# A minibinder against a thermonuclease family protein

A leucine projects from a β-strand of the target, a thermonuclease family protein from Phyllobacteriaceae, and the side chains of a 70-residue minibinder gather around it. The binder pairs a short strand of its own with that strand and rests its helices against nearby nonpolar residues. All structures and effects on binding described here are computed, not measured.

Target: MLFRPVVTSSASFEAMGHTIFVAGTEPVGPDQSCDFAGVAWRCGERARLAFRYWLRGRAPLCQVFSPAERQPVAAACRLGKQDIGAWLVANGWAYARPGGGYEKAEAVARKAKMGVFGPPD

Starting binder: MDYEALTELDGAELLNRYWEAARSGGARERRQVVDVLDVMARKYPDHREFFAEVREAFEAGENVLPVGFE

A model of the two together, with the target as the first chain:
Amino acid sequence: MLFRPVVTSSASFEAMGHTIFVAGTEPVGPDQSCDFAGVAWRCGERARLAFRYWLRGRAPLCQVFSPAERQPVAAACRLGKQDIGAWLVANGWAYARPGGGYEKAEAVARKAKMGVFGPPD
Amino acid sequence: MDYEALTELDGAELLNRYWEAARSGGARERRQVVDVLDVMARKYPDHREFFAEVREAFEAGENVLPVGFE
């Protein structure tokens, strides 16, 4: 076992003393509460746990844009060929940042009531 | 750092060395990246394909960060 990254939100994790944000996404706030049909639920914590569970036993590979920085702000991350940001947004566990390339995926997730856009599970 | 010394490092130390060497871009540092990845693959054989993927991406010129796993 190398070491385990600490998932800090639905779209961020800590590794090697750095916080890495999944490029193109905005995390669901860790303390955020969502409402569905008048029912409040802790969607930020649920989204974080969904991401943590989905990563279980797998090794992300992240491409940084400024490798000389002491703390990378954002990186494009994948599991093999699978884009992590795309999975997060498509399942309603993260929001698309403007210009980040996931806007259409978010619109689809909203219509399908995925994750934070639908009922609490 | 020579190859034998790298074999004494734990996974976190090896990843830190990867990060430092990969960002410098010099020929010596590129050799260090390759050595670190080889040592990691030998010490963690269950993840050998992952470290091969990292090496391929690095040799293709990507600025990749392997983010550890359980």
């Amino acid at each position: 076992m190398l070491f385990r990254p600490v998932v800090t939100s639905s779209a961020s994790f800590e590794a090697m003393g750095h916080t890495i944000f999944v490029a193109g996404t905005e995390p669901v706030g860790p303390d955020q509460s969502c409402d569905f049909a008048g029912v409040a639920w802790r969607c930020g914590e649920r989204a974080r746990l969904a991401f943590r569970y989905w990563l279980r036993g797998r090794a992300p590979l992240c491409q940084v844009f400024s490798p000389a920085e002491r703390q990378p702000v954002a990186a494009a991350c994948r599991l093999g060929k699978q884009d992590i940001g795309a999975w997060l947004v498509a399942n309603g566990w993260a929001y698309a940042r403007p210009g980040g390339g996931y806007e259409k995926a978010e619109a689809v997730a909203r219509k399908a009531k995925m994750g934070v856009f639908g009922p609490p599970d | 750092m020579d190859y034998e010394a790298l074999t004494e490092l734990d996974g976190a130390e090896l990843l830190n060395r990867y990060w430092e060497a990969a960002r410098s871009g010099g020929a010596r540092e590129r050799r260090q990246v390759v050595d670190v990845l080889d040592v990691m693959a030998r010490k963690y054989p269950d993840h050998r394909e992952f470290f091969a993927e990292v090496r391929e991406a690095f040799e293709a010129g990507e600025n990749v960060l392997p983010v550890g796993f359980e």

Each variant is made from the best binder so far, called the reference, and compared with it. Mutations always belong to the binder.

1. Leu9→Ser/Val64→Ile/Glu70→Ala alters a loop leucine with no steady target contact, a strand valine that rests on target Leu61, and the terminal glutamate beside target Arg4. The variant is predicted to bind more loosely than the reference. It has no reliable bound position, so its contacts cannot be read, and the loss cannot be assigned to one mutation.

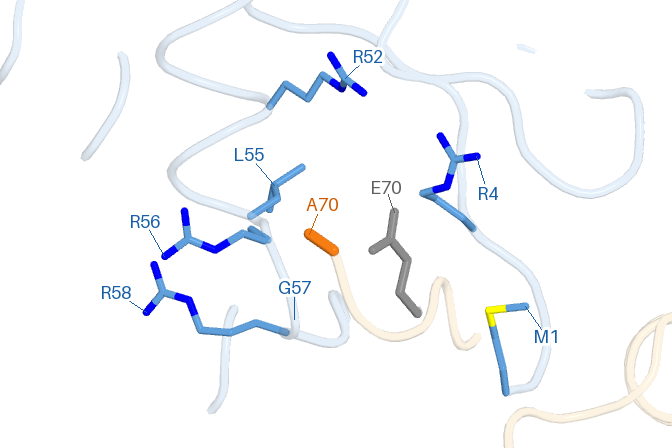
Glu70→Ala, with the variant laid onto the earlier pose near target Arg4, Arg56 and Arg58; the old side chain is gray, the new one orange and target residues blue. These views use one predicted model apiece and draw its polar contacts as dashes; the text counts only contacts that most of the models share.

2. In Trp19→Phe/Tyr44→Phe/Asn63→His, the original tryptophan touches target Met16, Val64 and Pro72, the tyrosine touches target Leu2, and the asparagine shares a backbone hydrogen bond with target Val64. Once these mutations are introduced, the modelled binder becomes weaker. No convincing complex forms. A smaller ring at position 19 may cover less nonpolar surface, although the other changes could matter as much.

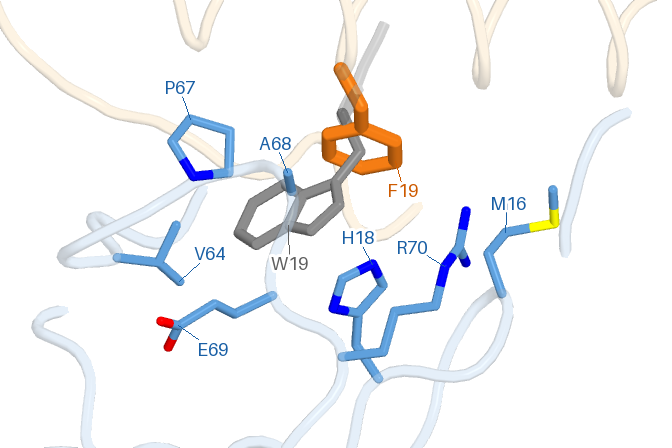
Trp19→Phe, with target Met16, His18, Val64 and Pro67.

3. Phe50→Leu/Val64→Ile/Val67→Arg changes three nonpolar residues. Binder Phe50 lies on target Ala59 and Leu61, binder Val64 on the same leucine, and binder Val67 among target Pro5, Phe13, Pro60 and Cys62, with a backbone hydrogen bond to Pro60. With these mutations, predicted affinity falls. The binder's placement becomes uncertain. Arginine is a plausible cause, since burying a charge among nonpolar groups is costly, but it is not tested alone.

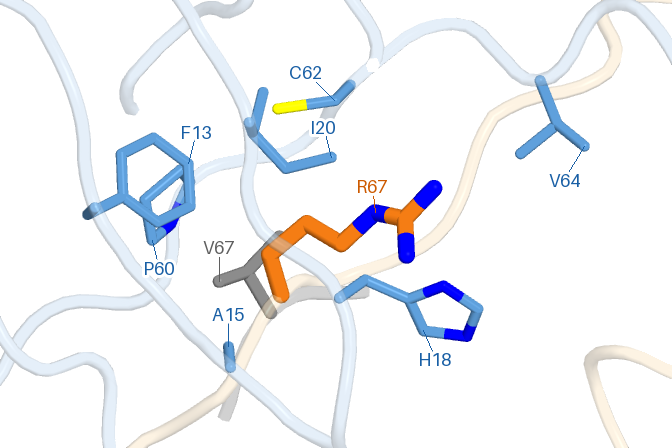
Val67→Arg, with target Phe13, Ile20, Pro60 and Cys62.

4. Leu15→Met/Glu53→Ser/Phe69→Tyr replaces a helix leucine that meets target Phe3 and Met16, and a helix glutamate that touches target Leu61 and forms a salt bridge with target Arg78. The loop phenylalanine contacts target Leu2 and Ala59 and bonds through its backbone to target Phe3. If these mutations are made, binding is expected to weaken. No dependable pose remains to show which change is responsible.

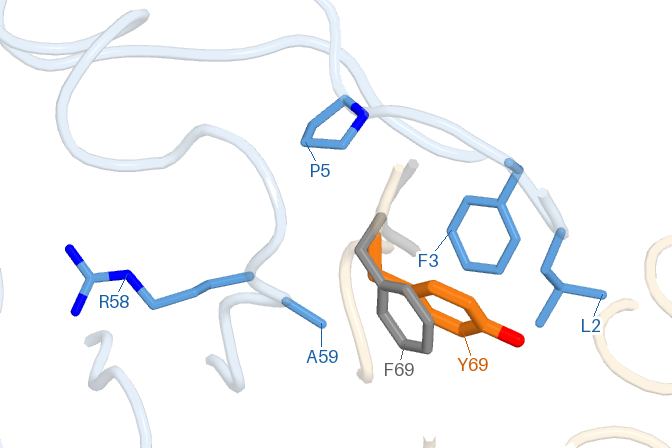
Phe69→Tyr, with target Leu2, Phe3 and Ala59.

5. Val64→Ile alone adds a carbon to the binder strand residue that rests on target Leu61. The prediction is a looser binder than the reference. The complex is again poorly defined, which suggests that the starting arrangement accommodates the larger side chain badly. This mutation may therefore have contributed to the losses in variants 1 and 3.

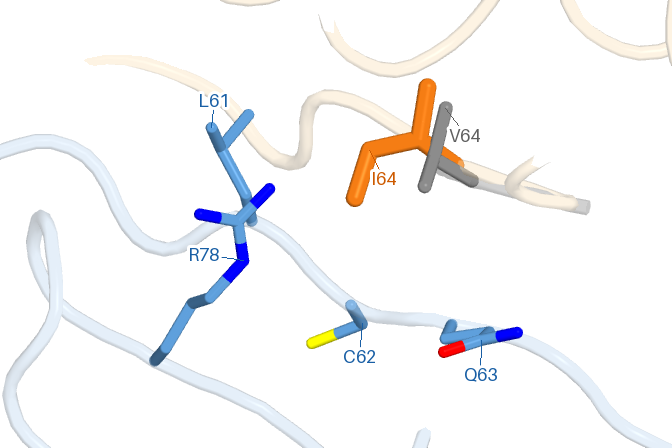
Val64→Ile, with target Leu61, Cys62, Gln63 and Arg78.

6. Glu62→Arg reverses the charge of a loop residue that lies against target Gln63 and forms a salt bridge with target Arg78. Once it is introduced, the modelled binder is neither tighter nor weaker, and the reference stays. The arginine keeps the Gln63 contact while bringing a like charge close to Arg78. The salt bridge apparently contributes little, perhaps because water screens the charges.

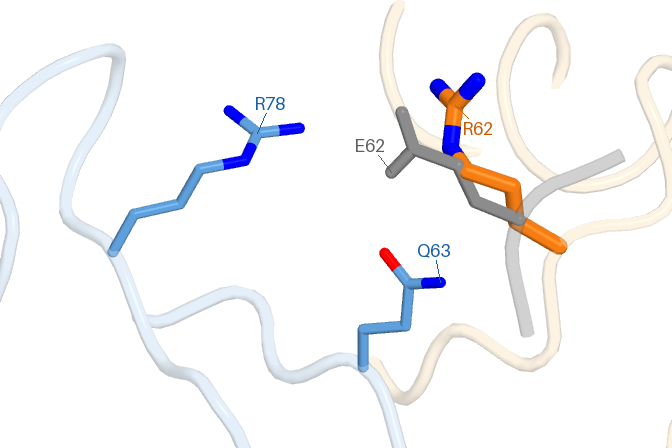
Glu62→Arg, with target Gln63 and Arg78.

7. Val67→Phe puts an aromatic ring at the loop position surrounded by target Pro5, Phe13, Pro60 and Cys62. With this mutation, computed affinity falls. The binder finds no well-defined seat. Since both side chains are hydrophobic, size or shape is the likely difficulty: the ring may not fit where the valine does.

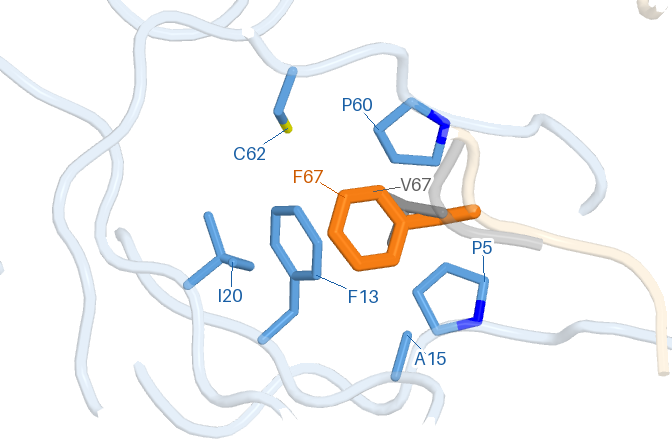
Val67→Phe, with target Pro5, Phe13, Pro60 and Cys62.

8. Asn63→Lys/Val67→Ile/Gly68→Tyr changes the asparagine paired with the backbone of target Val64, the valine in that same nonpolar patch, and a glycine that only grazes target Phe3, Pro5 and Arg58 through Pro60. If all three are introduced, binding is predicted to improve, and this variant becomes the reference. Lys63 keeps the backbone bond, Ile67 keeps the valine's partners except Cys62, and Tyr68 lies against target Met1, Arg58 and Ala59. Elsewhere, binder Leu15 reaches target Leu2, binder Val64 meets target Gln63, and binder Arg23 bonds to the backbone of target Pro67. Binder Pro66 leaves target Leu61, and binder Phe69 loses its links to target Leu2 and Phe3. The surface added by the tyrosine could explain the gain, but its effect is not isolated.

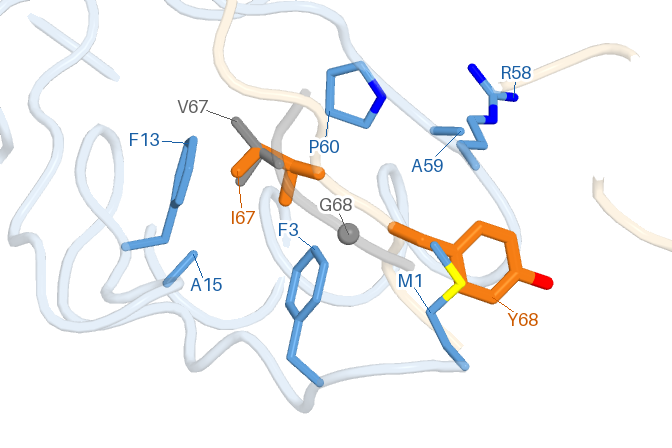
Val67→Ile/Gly68→Tyr, with target Met1, Phe13, Arg58, Ala59 and Pro60.

9. Glu53→Tyr/Pro66→Leu/Ile67→Met replaces a glutamate resting on target Leu61, a proline that brushes target Phe3, Met16, Pro60 and Leu61, and the isoleucine on target Pro5, Phe13 and Pro60. The variant is predicted to be far looser than the reference. No trustworthy pose emerges. Proline and β-branched residues both restrict the backbone, so replacing them side by side may leave the loop too flexible.

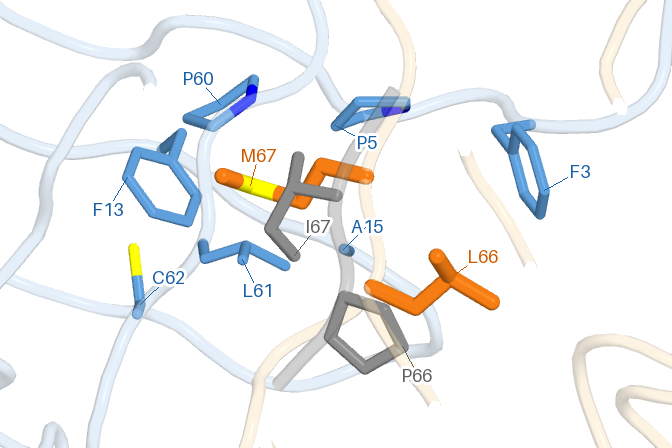
Pro66→Leu/Ile67→Met, with target Phe3, Pro5, Phe13 and Pro60.

10. In Trp19→Leu/Tyr44→Asn/Asp46→Glu, the tryptophan starts against target Val64 and Pro67, the tyrosine against target Leu2, and the aspartate without a steady partner. Once mutated, the binder becomes much weaker in the prediction. None of the new side chains holds a steady contact, and binder Leu15, Arg23 and Leu65 lose target Leu2, Pro67 and Met16, respectively. The smaller residues at 19 and 44 probably cannot span the distances that the aromatic rings bridge.

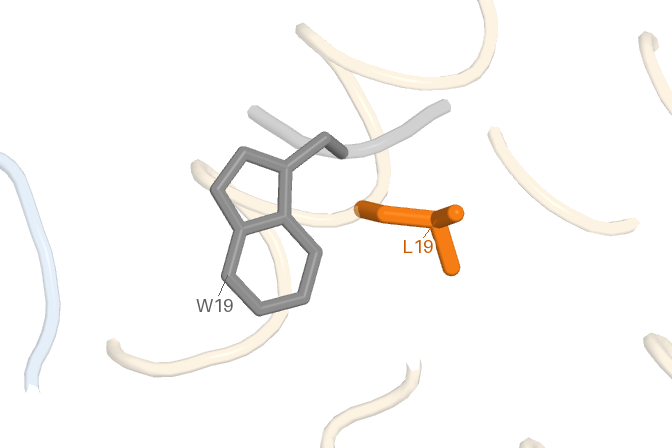
Trp19→Leu, with the old binder laid onto the new pose and no target residue close enough to be drawn.

11. Val64→Ile/Ile67→Val/Glu70→Asp makes three changes of one carbon each. In the reference, the valine touches target Cys62 and Gln63, the isoleucine touches target Pro5, Phe13 and Pro60, and the glutamate forms a salt bridge with target Arg4. With these mutations, predicted affinity rises sharply, and the variant becomes the reference. Ile64 contacts target Leu61 and Gln63, Val67 keeps the nonpolar partners without the backbone bond to Pro60, and Asp70 only skims target Met1, Arg56 and Gly57. Binder His47, Pro66 and Tyr68 gain target Phe3, Met16 and Gly57, respectively, while binder Leu65 loses Met16. Because Val64→Ile alone is unfavorable in variant 5, its effect seems to depend on its neighbors, or else the accompanying mutations outweigh it.

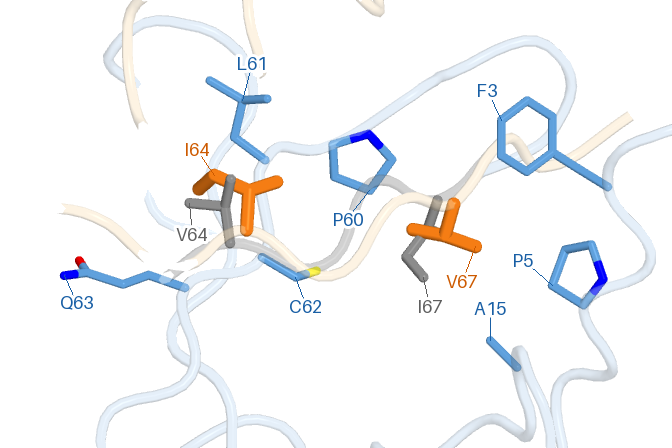
Val64→Ile/Ile67→Val, with target Pro5, Pro60, Leu61 and Gln63.

12. Pro66→Val/Val67→Ile/Asp70→Ala changes the proline now resting on target Met16, the valine on target Pro5, Phe13 and Pro60, and the lightly engaged terminal aspartate. If these are introduced, binding is expected to weaken greatly. The binder cannot be placed with confidence. Losing the proline ring may disturb the loop, but the other two mutations are equally open to suspicion.

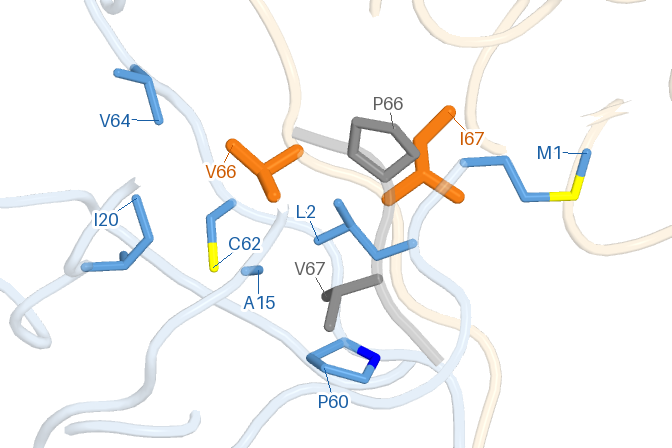
Pro66→Val/Val67→Ile, with target Ala15, Ile20, Pro60 and Cys62.

13. Val54→His/Lys63→Asn/Leu65→Val alters a helix valine that scarcely reaches target Leu61, along with two strand residues. The lysine pairs with the backbone of target Val64, while the leucine pairs with target Cys62 and touches target Ile20. The computed result is a far looser binder. No settled complex is available to explain it. Asn63 supports strand pairing in the starting binder, so the shortened side chain at 65 or the bulkier, more polar one at 54 seems the likelier cause.

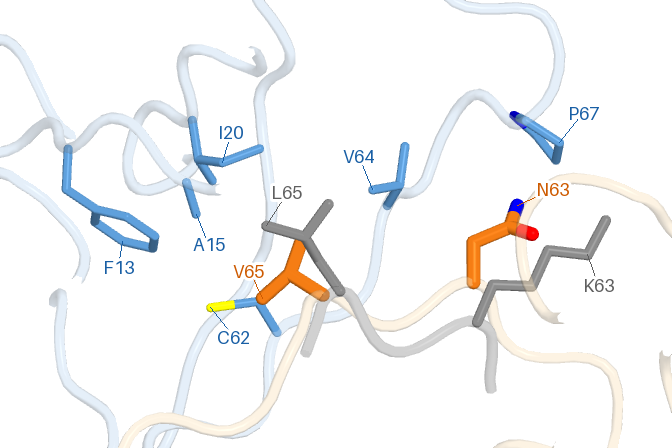
Lys63→Asn/Leu65→Val, with target Ile20, Cys62, Val64 and Pro67.

14. Phe50→Leu exchanges a helix aromatic residue, lying against target Phe3, Ala59 and Leu61, for a smaller aliphatic one. Once it is introduced, the modelled binder becomes tighter and is carried forward as the reference. Leu50 keeps Phe3 and Ala59 but gives up Leu61, while binder Leu65 regains target Met16 and binder Pro66 gains target Phe3. Less bulk may let the strand and loop settle closer to the target. The same mutation appears in variant 3, where its companions or the earlier background may have hidden any benefit.

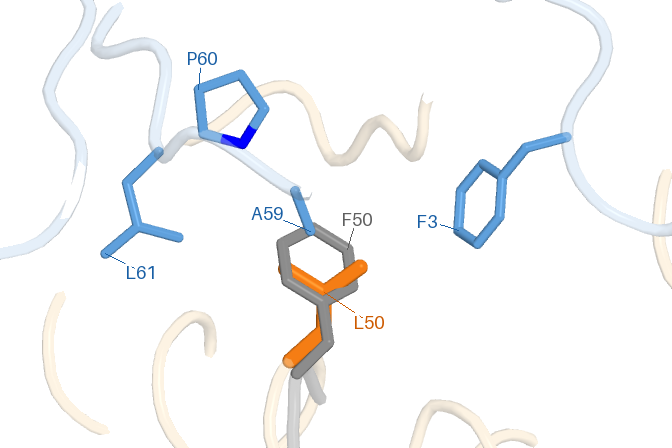
Phe50→Leu, with target Phe3, Ala59, Pro60 and Leu61.

15. Trp19→Leu/Leu65→Trp/Phe69→Ala replaces the tryptophan on target Met16 and Val64 and the leucine on target Met16 and His18. The phenylalanine by now sits among target Pro5, Val7, Phe13, Leu55 and Pro60, with backbone bonds to target Gly57 and Arg58. With these mutations, predicted affinity falls steeply. The binder shifts: Leu19 meets target Val64, Phe65 and Pro67, Trp65 retains only the backbone bond to target Cys62, and Ala69 hardly reaches the target. New contacts form, including binder Met40 with target Phe3, but binder Leu15 loses target Leu2 and Phe3. Emptying the phenylalanine's hydrophobic pocket is a plausible cause, though inseparable from the other changes.

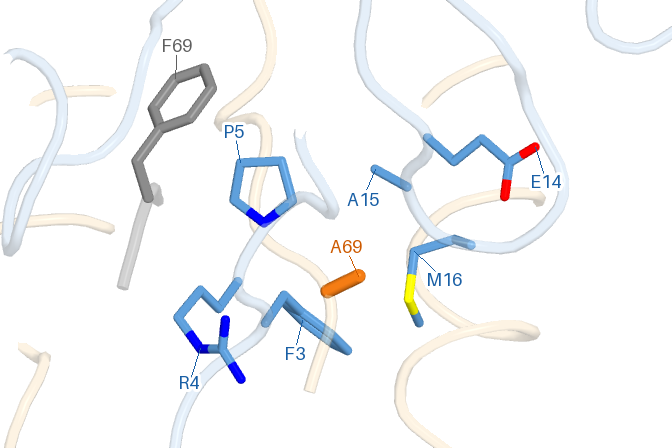
Phe69→Ala, with the old binder laid onto the new pose near target Phe3, Arg4, Pro5 and Met16.

16. His47→Arg/Val67→Ile/Asp70→Ala changes a loop histidine on target Phe3, the valine on target Pro5, Phe13 and Pro60, and the aspartate near target Met1, Arg56 and Gly57. If these are made, binding is predicted to weaken greatly. There is no reliable pose to inspect. Arginine may suit the aromatic neighbor poorly, but the two mutations shared with variant 12 offer another explanation.

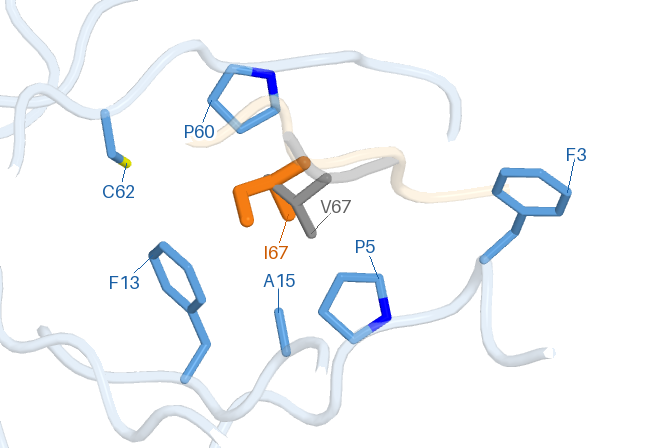
Val67→Ile, with target Phe3, Pro5, Phe13, Pro60 and Cys62.

17. Gly11→Ser/Val67→Ile/Asp70→Ala combines the same two loop mutations with a change at a helix glycine that just brushes target Leu2. The variant is expected to be far looser than the reference. Its placement is again unresolved. Three large losses now share Val67→Ile/Asp70→Ala, which implicates the pair without separating its members. Isoleucine is tolerated in variant 8, so it may be too large only in the later arrangement, or the terminal acid may matter near the target's arginines despite its slight contact.

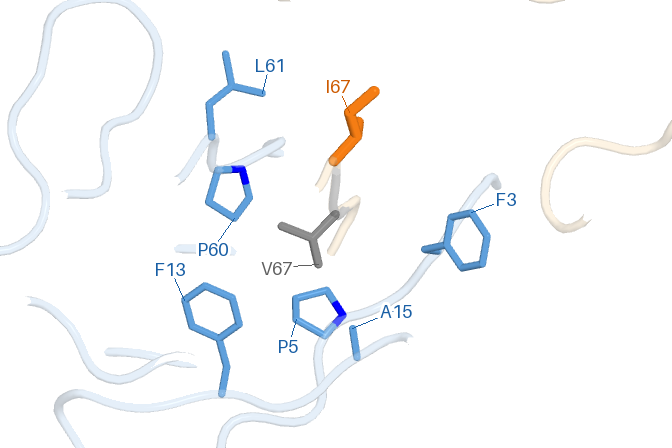
Val67→Ile, with target Phe3, Pro5, Phe13, Pro60 and Leu61.

The best design is variant 14, which has a confidently modelled interface and is predicted to bind far better than the starting binder. It carries Phe50→Leu/Asn63→Lys/Val64→Ile/Gly68→Tyr/Glu70→Asp, with position 67 back at its original valine.

Final binder: MDYEALTELDGAELLNRYWEAARSGGARERRQVVDVLDVMARKYPDHRELFAEVREAFEAGEKILPVYFD

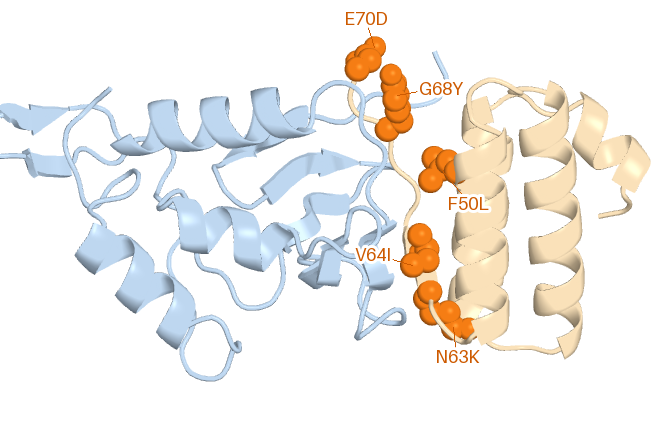
The whole final complex, with the target pale blue, the binder pale orange and side chains that differ from the start as orange spheres.

The predictions favor a binder that pairs the backbone of positions 63 and 65 with target Val64 and Cys62, then follows the target surface with closely fitted nonpolar side chains. Binder Ile64 covers target Leu61 and Gln63, binder Leu65 and Pro66 meet target Met16, and a compact valine at 67 fits against target Pro5, Phe13 and Pro60. Aromatic residues complete the loop, with Tyr68 along target Gly57 through Ala59 and Phe69 in the pocket lined by target Val7, Phe13 and Leu55. From the body of the binder, Leu15, Tyr44, His47, Leu50 and Phe51 gather around target Leu2 and Phe3, with leucine preferred to phenylalanine at 50. Binder Trp19 spans target Met16 and Val64, and binder Arg23 bonds to the backbone of target Pro67 and Ala68.

The predictions disfavor an aromatic ring at 67. On the less direct evidence of combined mutations, they also disfavor a charge there, smaller residues at 19, 44 or 69, replacement of Leu65 or Pro66, and isoleucine at 67 together with alanine at 70. The salt bridge from position 62 appears dispensable. Shape seems to count for more at this site, and a change as small as isoleucine at 64 is favored only in suitable company.